# Tuning a nanobody against a Bacillus cupin

The target, a cupin from Bacillus: MRIFRFDREVGKPVEGLENDNYILSRIIVDESPETLNLVSAHFDSGDSTGRQQVMISQLFLVVQGEGWVSKDNGEKVSISAGHAPFWATGEWHEVGTDTGMVAIILESPALNPAAFMPELKI

The starting nanobody (numbered sequentially along the chain): EVQLVESGGGLVQPGGSLRLSCAASGFKRIIPLRAWFRQAPGKEREFVAESTRSGRTRYGASVVGRFTMSRDDSKNTVYLQMNSLRAEDTAVYYCAAIVPGETPLYEVYWGQGTLVTVSS

Predicted starting complex, target first:
Amino acid sequence: MRIFRFDREVGKPVEGLENDNYILSRIIVDESPETLNLVSAHFDSGDSTGRQQVMISQLFLVVQGEGWVSKDNGEKVSISAGHAPFWATGEWHEVGTDTGMVAIILESPALNPAAFMPELKI
Amino acid sequence: EVQLVESGGGLVQPGGSLRLSCAASGFKRIIPLRAWFRQAPGKEREFVAESTRSGRTRYGASVVGRFTMSRDDSKNTVYLQMNSLRAEDTAVYYCAAIVPGETPLYEVYWGQGTLVTVSS
Repeated sequence: MRIFRFDREVGKPVEGLENDNYILSRIIVDESPETLNLVSAHFDSGDSTGRQQVMISQLFLVVQGEGWVSKDNGEKVSISAGHAPFWATGEWHEVGTDTGMVAIILESPALNPAAFMPELKI
Repeated sequence: EVQLVESGGGLVQPGGSLRLSCAASGFKRIIPLRAWFRQAPGKEREFVAESTRSGRTRYGASVVGRFTMSRDDSKNTVYLQMNSLRAEDTAVYYCAAIVPGETPLYEVYWGQGTLVTVSS
């Protein structure tokens, strides 16, 4: 399991536009996705996904609140808004929260977050 | 009814080769993602290979460079060419079809598996 960033600080301003100052944090660029699933996930206090094997590469983008992800050894790593855990197909997935969180879940075999997203050192 | 059938497993010596096949039937749509997994006795199921609709492939770290996944669209069949086989490749090999679902957003269909034994 690897954790990546998509917050404003790792983004880049849009270039070549006359009056735009907004920041883009790229997730997928120049890919033709075969499958693309995008959902918002709403976790109440104490919710978790349980331990499941990932069948499509997944980014879990925390947008509000905080939670945790499990390492293979069972150790939990804290995540918060602007953090995006990534699982490749075949990896084991477990995510939860003690206090509640909202995330955007992106699933596609075309995901390659290391190409554009800075990695959070854990 | 949808069905996945693996074939081509067997006994092979270390360093040998095998070619597995997985024929799909009963699917009404193009299968977006086809995959191979394996499970050795007493171990968790391990990712081996995947292929997208466009033919892009990805391999597990333990098999990259030795295994090659391919497909034959006329037979709705995917293949796993396994070269330079090692004792640790001994497992039941399963093919999978990953298709859109409702909740979760995808469903997984599994074959029954084919046994590969790598032994002297």

All structures and effects on binding described here come from computer prediction rather than laboratory measurement.

## Mutant 1

Combining T52N, R58E, Y106E and V108R seems to diminish predicted affinity sharply. In CDR2, position 52 stops packing against the target's Glu34 and Pro109, and position 58 loses its hydrogen bond to the target's Thr89 backbone. In CDR3, Tyr106 gives up its hold on the target's Met55 and Ile56, and its replacement puts a negative charge beside the target's Glu107. Arg108 gains a hydrogen bond to the target's Gln53 backbone, apparently too little compensation. The starting nanobody remains the template for further changes.

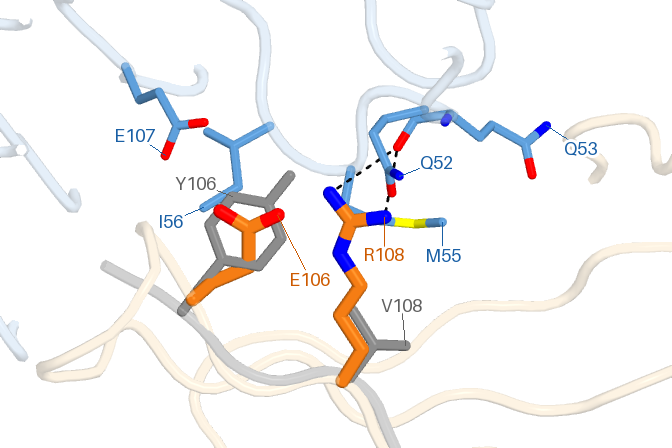
Y106E and V108R near the target's Gln53, Met55 and Glu107, with old side chains gray (overlaid on the new pose), new ones orange and target residues blue. Throughout, dashed lines are the polar contacts of just the one model drawn; the discussion ignores those that don't recur across predictions.

## Mutant 2

Per the model, the set P32H, R53K, I98V and V108Y probably impairs recognition of the target severely. In the template, Ile98 and Val108 both rest on the target's Met55, while Pro32 and Arg53 only graze the surface. The mutant cannot be placed reliably, so contacts cannot tell us which change is responsible.

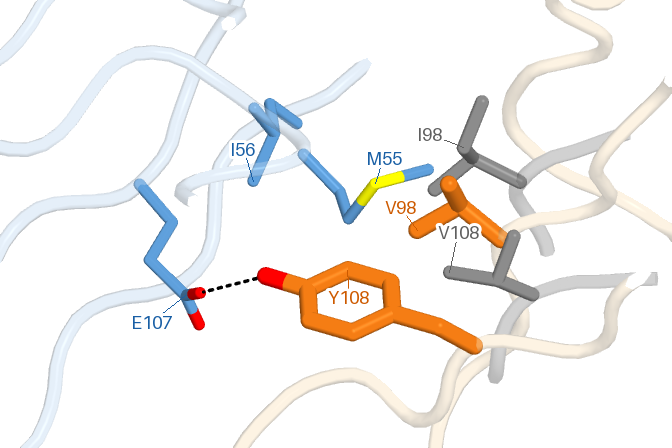
V108Y and I98V with the target's Met55, Ile56 and Glu107.

## Mutant 3

Incorporating R56A, R58E and V108W is predicted to reduce affinity. Arg56 had little contact to lose, and Trp108 still lies against the target's Met55. Glu58 again fails to hydrogen bond with the target's Thr89 backbone, and the nanobody's Glu50 lets go of that threonine too. A looser grip on this loop may contribute to the decline.

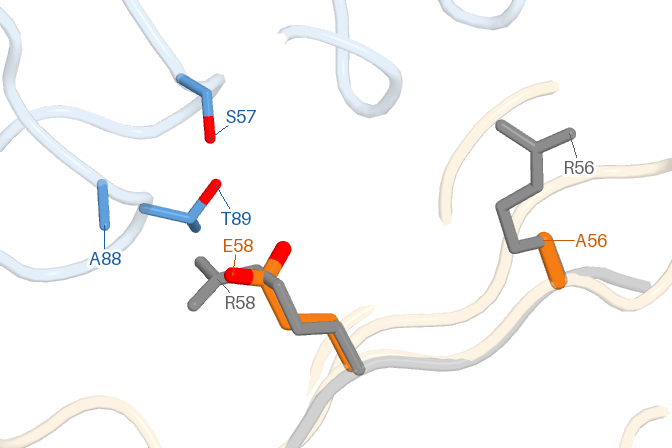
R58E and R56A near the target's Ala88 and Thr89.

## Mutant 4

The trio I98V, L105D and V108H seems to leave predicted affinity intact. Val98 and His108 preserve the packing on the target's Met55. Asp105 abandons leucine's contacts with the target's Asn37 and Val39 and approaches the like-charged Glu107. New packing by the nanobody's Pro32 and Leu33 may offset that cost. With no clear gain, the template stays.

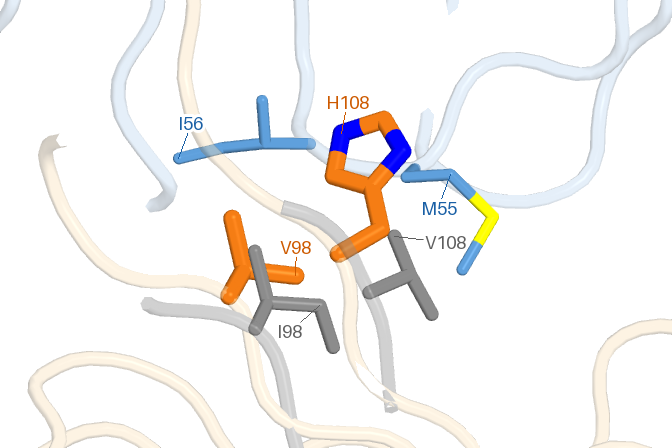
I98V and V108H beside the target's Met55 and Ile56.

## Mutant 5

Per the model, R53H with S54R and Y106M probably impairs recognition. Position 53 remains peripheral, but Arg54 loses serine's hydrogen bonds to the target's Glu34, forming no salt bridge despite the opposite charge. Met106 settles on the target's Asn37, away from the Met55, Ile56 and Glu107 patch that tyrosine covered. Either loss could matter.

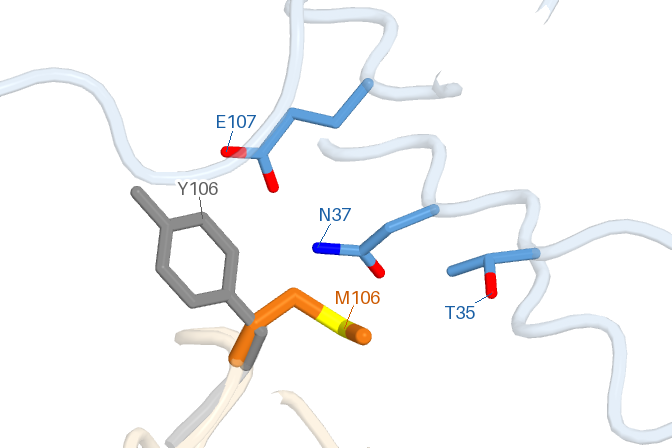
Y106M near the target's Thr35, Asn37 and Glu107.

## Mutant 6

Incorporating R53F, R58N and Y106L is expected to reduce affinity. Phe53 finds the target's Pro33, but Asn58, much shorter than arginine, loses the bond to the target's Thr89 backbone. Leu106 packs against the target's Asn37 and Ile56 without tyrosine's hydrogen bond to Met55, and the nanobody's Ile98 also slips off Met55 and Ile56.

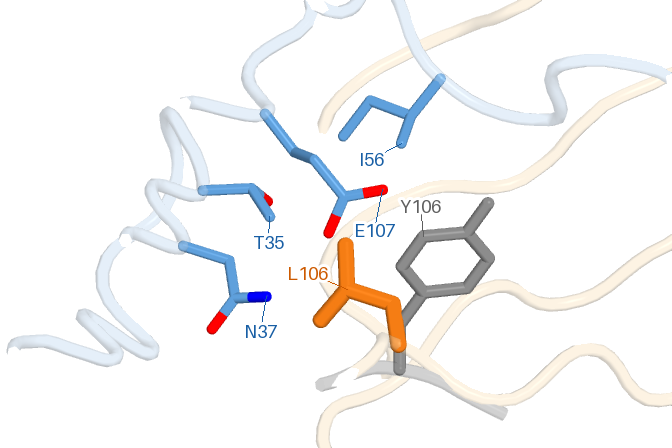
Y106L among the target's Thr35, Asn37, Ile56 and Glu107.

## Mutant 7

Together, L33F, S54G and V108K seem to diminish predicted affinity greatly. Phe33 in CDR1 sits more closely on the target's Ile56 and Pro109 than leucine did, and Lys108 still touches Met55. However, Gly54 loses the hydrogen bonds to the target's Glu34, and the nanobody's Thr52 leaves that glutamate as well. As in mutant 5, removing the serine hydroxyl looks costly, though no change is isolated.

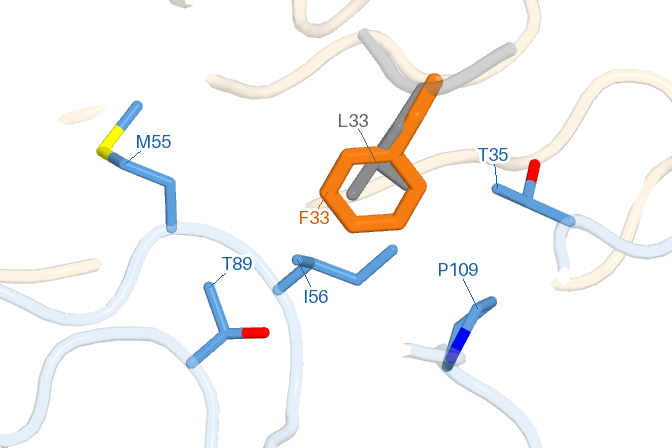
L33F near the target's Met55, Ile56 and Pro109.

## Mutant 8

Per the model, the combination of R53Q, R56W and I98V probably leaves recognition intact. Gln53 only brushes the target's Glu34, as arginine did, while Trp56 adds packing on the target's Pro109. Val98 again keeps isoleucine's contacts, which suggests that I98V alone does not explain mutant 2. The template is unchanged.

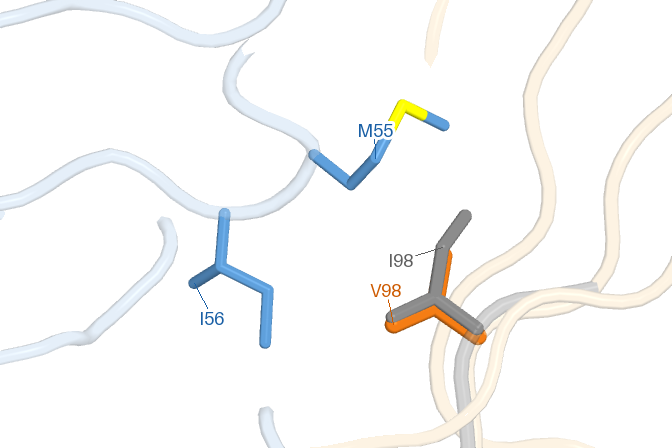
I98V against the target's Met55 and Ile56.

## Mutant 9

Incorporating P32D, R53G and Y106E is not predicted to alter affinity appreciably, so the template stays. Positions 32 and 53 contribute little contact before or after. Glu106 again faces the like charge of the target's Glu107, but this time it still packs on Met55. Y106E can evidently be tolerated in some company, so it may not account for mutant 1 by itself.

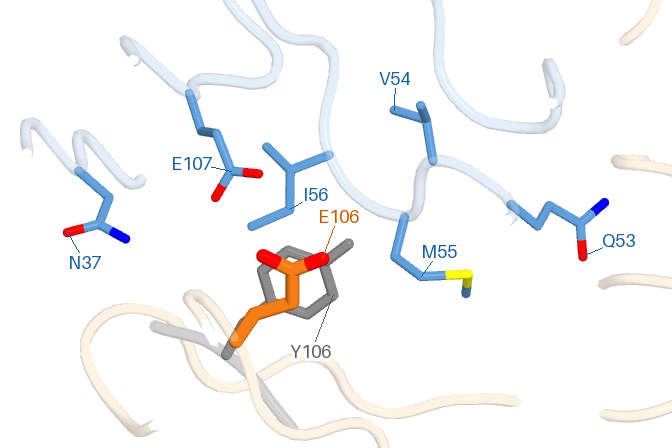
Y106E beside the target's Met55, Ile56 and Glu107.

## Mutant 10

The set R29Y, T52S, R56Y and Y106H seems to enhance predicted affinity. Ser52 turns threonine's packing on the target's Glu34 into a hydrogen bond while staying against Pro109. Tyr56 lays its ring on the target's Pro109 and Ala110, where arginine hardly made contact. His106 gives up the bond to the target's Met55 backbone but keeps Ile56 and hydrogen bonds with Glu107, a natural partner for an imidazole. Position 29 has no lasting contact either way.

The gain may come from better pairing with the two target glutamates, though the changes are not tested separately. All four carry forward in the new template.

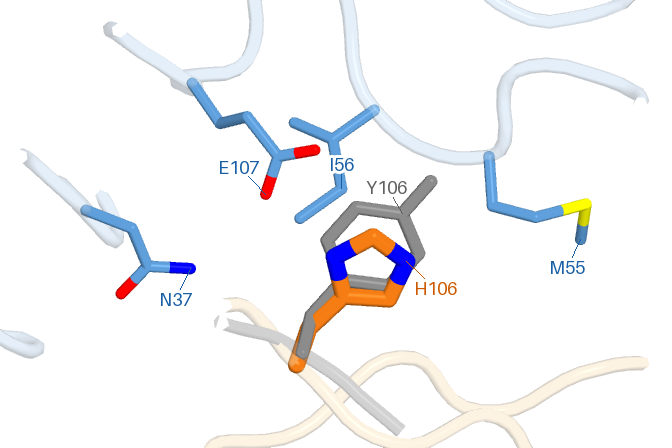
Y106H near the target's Met55, Ile56 and Glu107.

## Mutant 11

Per the model, adding P32V, P100F and E107D probably enhances recognition. Val32 packs on the target's Thr35 as proline did, and the nanobody's position 107 stays clear of the target. The conspicuous difference is in CDR3, where Pro100 touched the target's Val29 and Asp30. Phe100 spreads across Val29, Thr35, Leu36, Asn37, Ile56 and Glu107.

Burying that ring plausibly outweighs the loss of the nanobody's Arg53 salt bridge to the target's Asp30. This mutant, with all three changes, becomes the template.

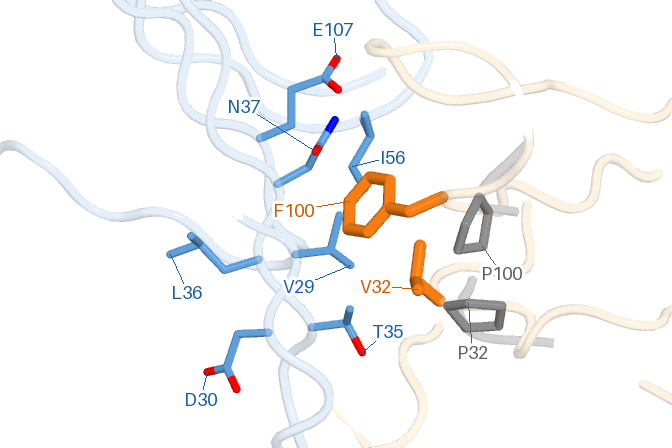
P100F and P32V with the target's Val29, Thr35, Leu36, Asn37, Ile56 and Glu107.

## Mutant 12

Incorporating V32I, I98F, G101A and P104S is predicted to reduce affinity steeply. Ile32 and Phe98 retain their predecessors' contacts. But Gly101 and Pro104 both made backbone hydrogen bonds to the target's Arg26, with Pro104 also engaging Leu24 and Asn37, and neither replacement holds on. The nanobody's Phe100 and His106 also leave the target's Ile56. Glycine and proline have unusual backbone preferences, so replacing them may reshape CDR3.

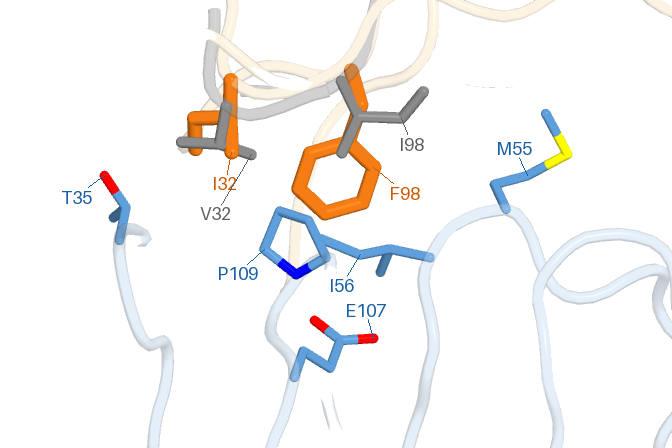
V32I and I98F near the target's Thr35, Met55, Ile56 and Pro109.

## Mutant 13

Combining S52D, F100Y and G101Y seems to diminish predicted affinity. Asp52 cannot donate serine's hydrogen bond to the target's Glu34, and neighboring Ser54 loses its bond too. Tyr100 keeps much of phenylalanine's packing and adds a hydrogen bond to the target's Glu107 backbone. Tyr101, like alanine before it, loses the link to the target's Arg26, suggesting that glycine suits this spot.

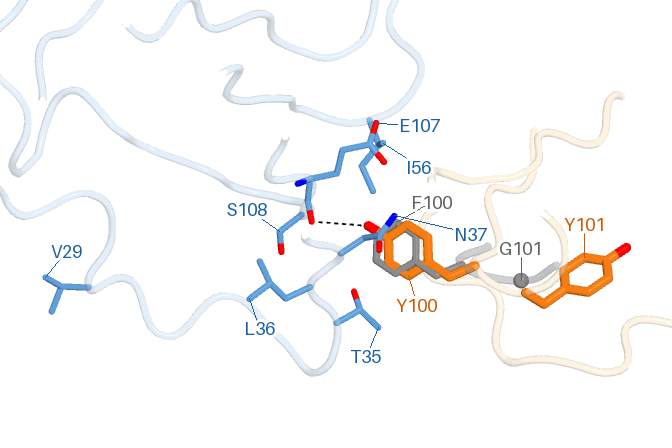
F100Y and G101Y near the target's Thr35, Leu36, Asn37, Ile56 and Glu107.

## Mutant 14

Per the model, the set L33N, E50Q, S52T and S54P probably impairs recognition severely. Thr52 and Pro54 both lose the serines' hydrogen bonds to the target's Glu34, and polar Asn33 gives up most of leucine's packing on Ile56 and Pro109. Gln50 keeps hold of the target's Thr89 and adds a bond to the Met55 backbone, which apparently cannot cover those losses.

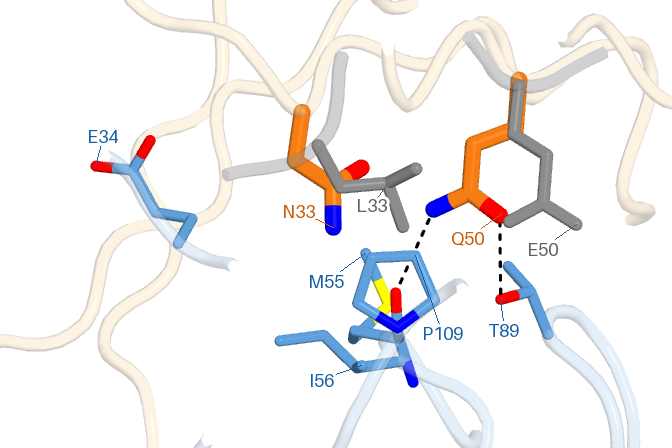
L33N and E50Q near the target's Met55, Ile56, Thr89 and Pro109.

## Mutant 15

Incorporating L33Q, Y56I, F100Q and P104E is expected to reduce affinity. Gln33 trades packing on the target's Ile56 for hydrogen bonds to Met55 and Thr89, while Gln100 trades the ring's broad contact for bonds to Thr35 and Glu107. The nanobody's new Ile56 still touches the target's Ala110, but Glu104 loses proline's contacts with Leu24 and Arg26. The added hydrogen bonds appear a poor exchange for buried nonpolar surface.

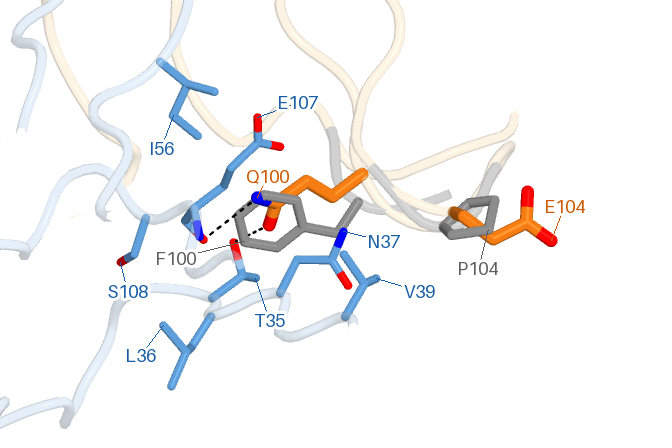
F100Q and P104E near the target's Thr35, Asn37, Val39 and Glu107.

## What this target favors

The best design is mutant 11, which carries R29Y, P32V, T52S, R56Y, P100F, Y106H and E107D. It has a confidently modelled interface and is predicted to bind far better than the starting nanobody.

Its sequence: EVQLVESGGGLVQPGGSLRLSCAASGFKYIIVLRAWFRQAPGKEREFVAESSRSGYTRYGASVVGRFTMSRDDSKNTVYLQMNSLRAEDTAVYYCAAIVFGETPLHDVYWGQGTLVTVSS

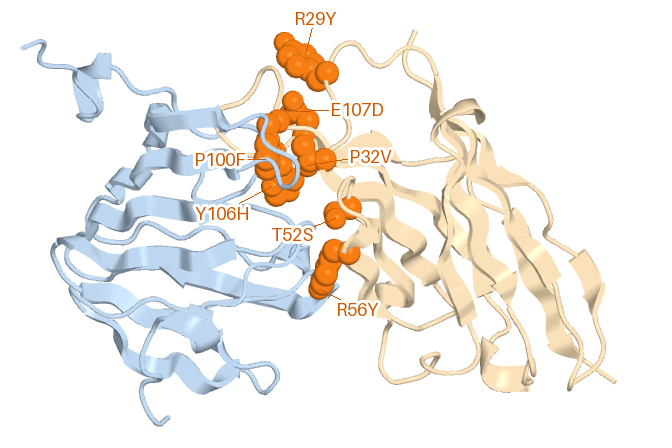
The final complex, with the target pale blue, the nanobody pale orange and side chains that differ from the start as orange spheres.

The predictions favor nonpolar cover for the target's Met55 and Ile56, supplied by the nanobody's Leu33, Ile98, Val108 and Trp110, with Phe100 extending across to Val29 and Thr35. Around this core, they favor hydrogen bond donors facing the target's acids: Ser52 and Ser54 for Glu34, and His106 for Glu107. The nanobody's Glu50 and Arg58 hold the target's Thr89, while Gly101 and Pro104 present backbone to Arg26.

The framework contributes too, although no mutant probes it. Its Phe37 and Phe47 pack on the target's Thr89 and Gly90, Glu44 pairs with Arg51, and Arg45 hydrogen bonds with Gln53.

Valine at nanobody position 98 and substitutions at 53 appear tolerable. The predictions argue against replacing Leu33, Ser54, Arg58, Gly101 or Pro104, putting lysine or arginine at 108, or exchanging Phe100 for a polar side chain. Since every mutant combines several changes, these preferences remain inferences.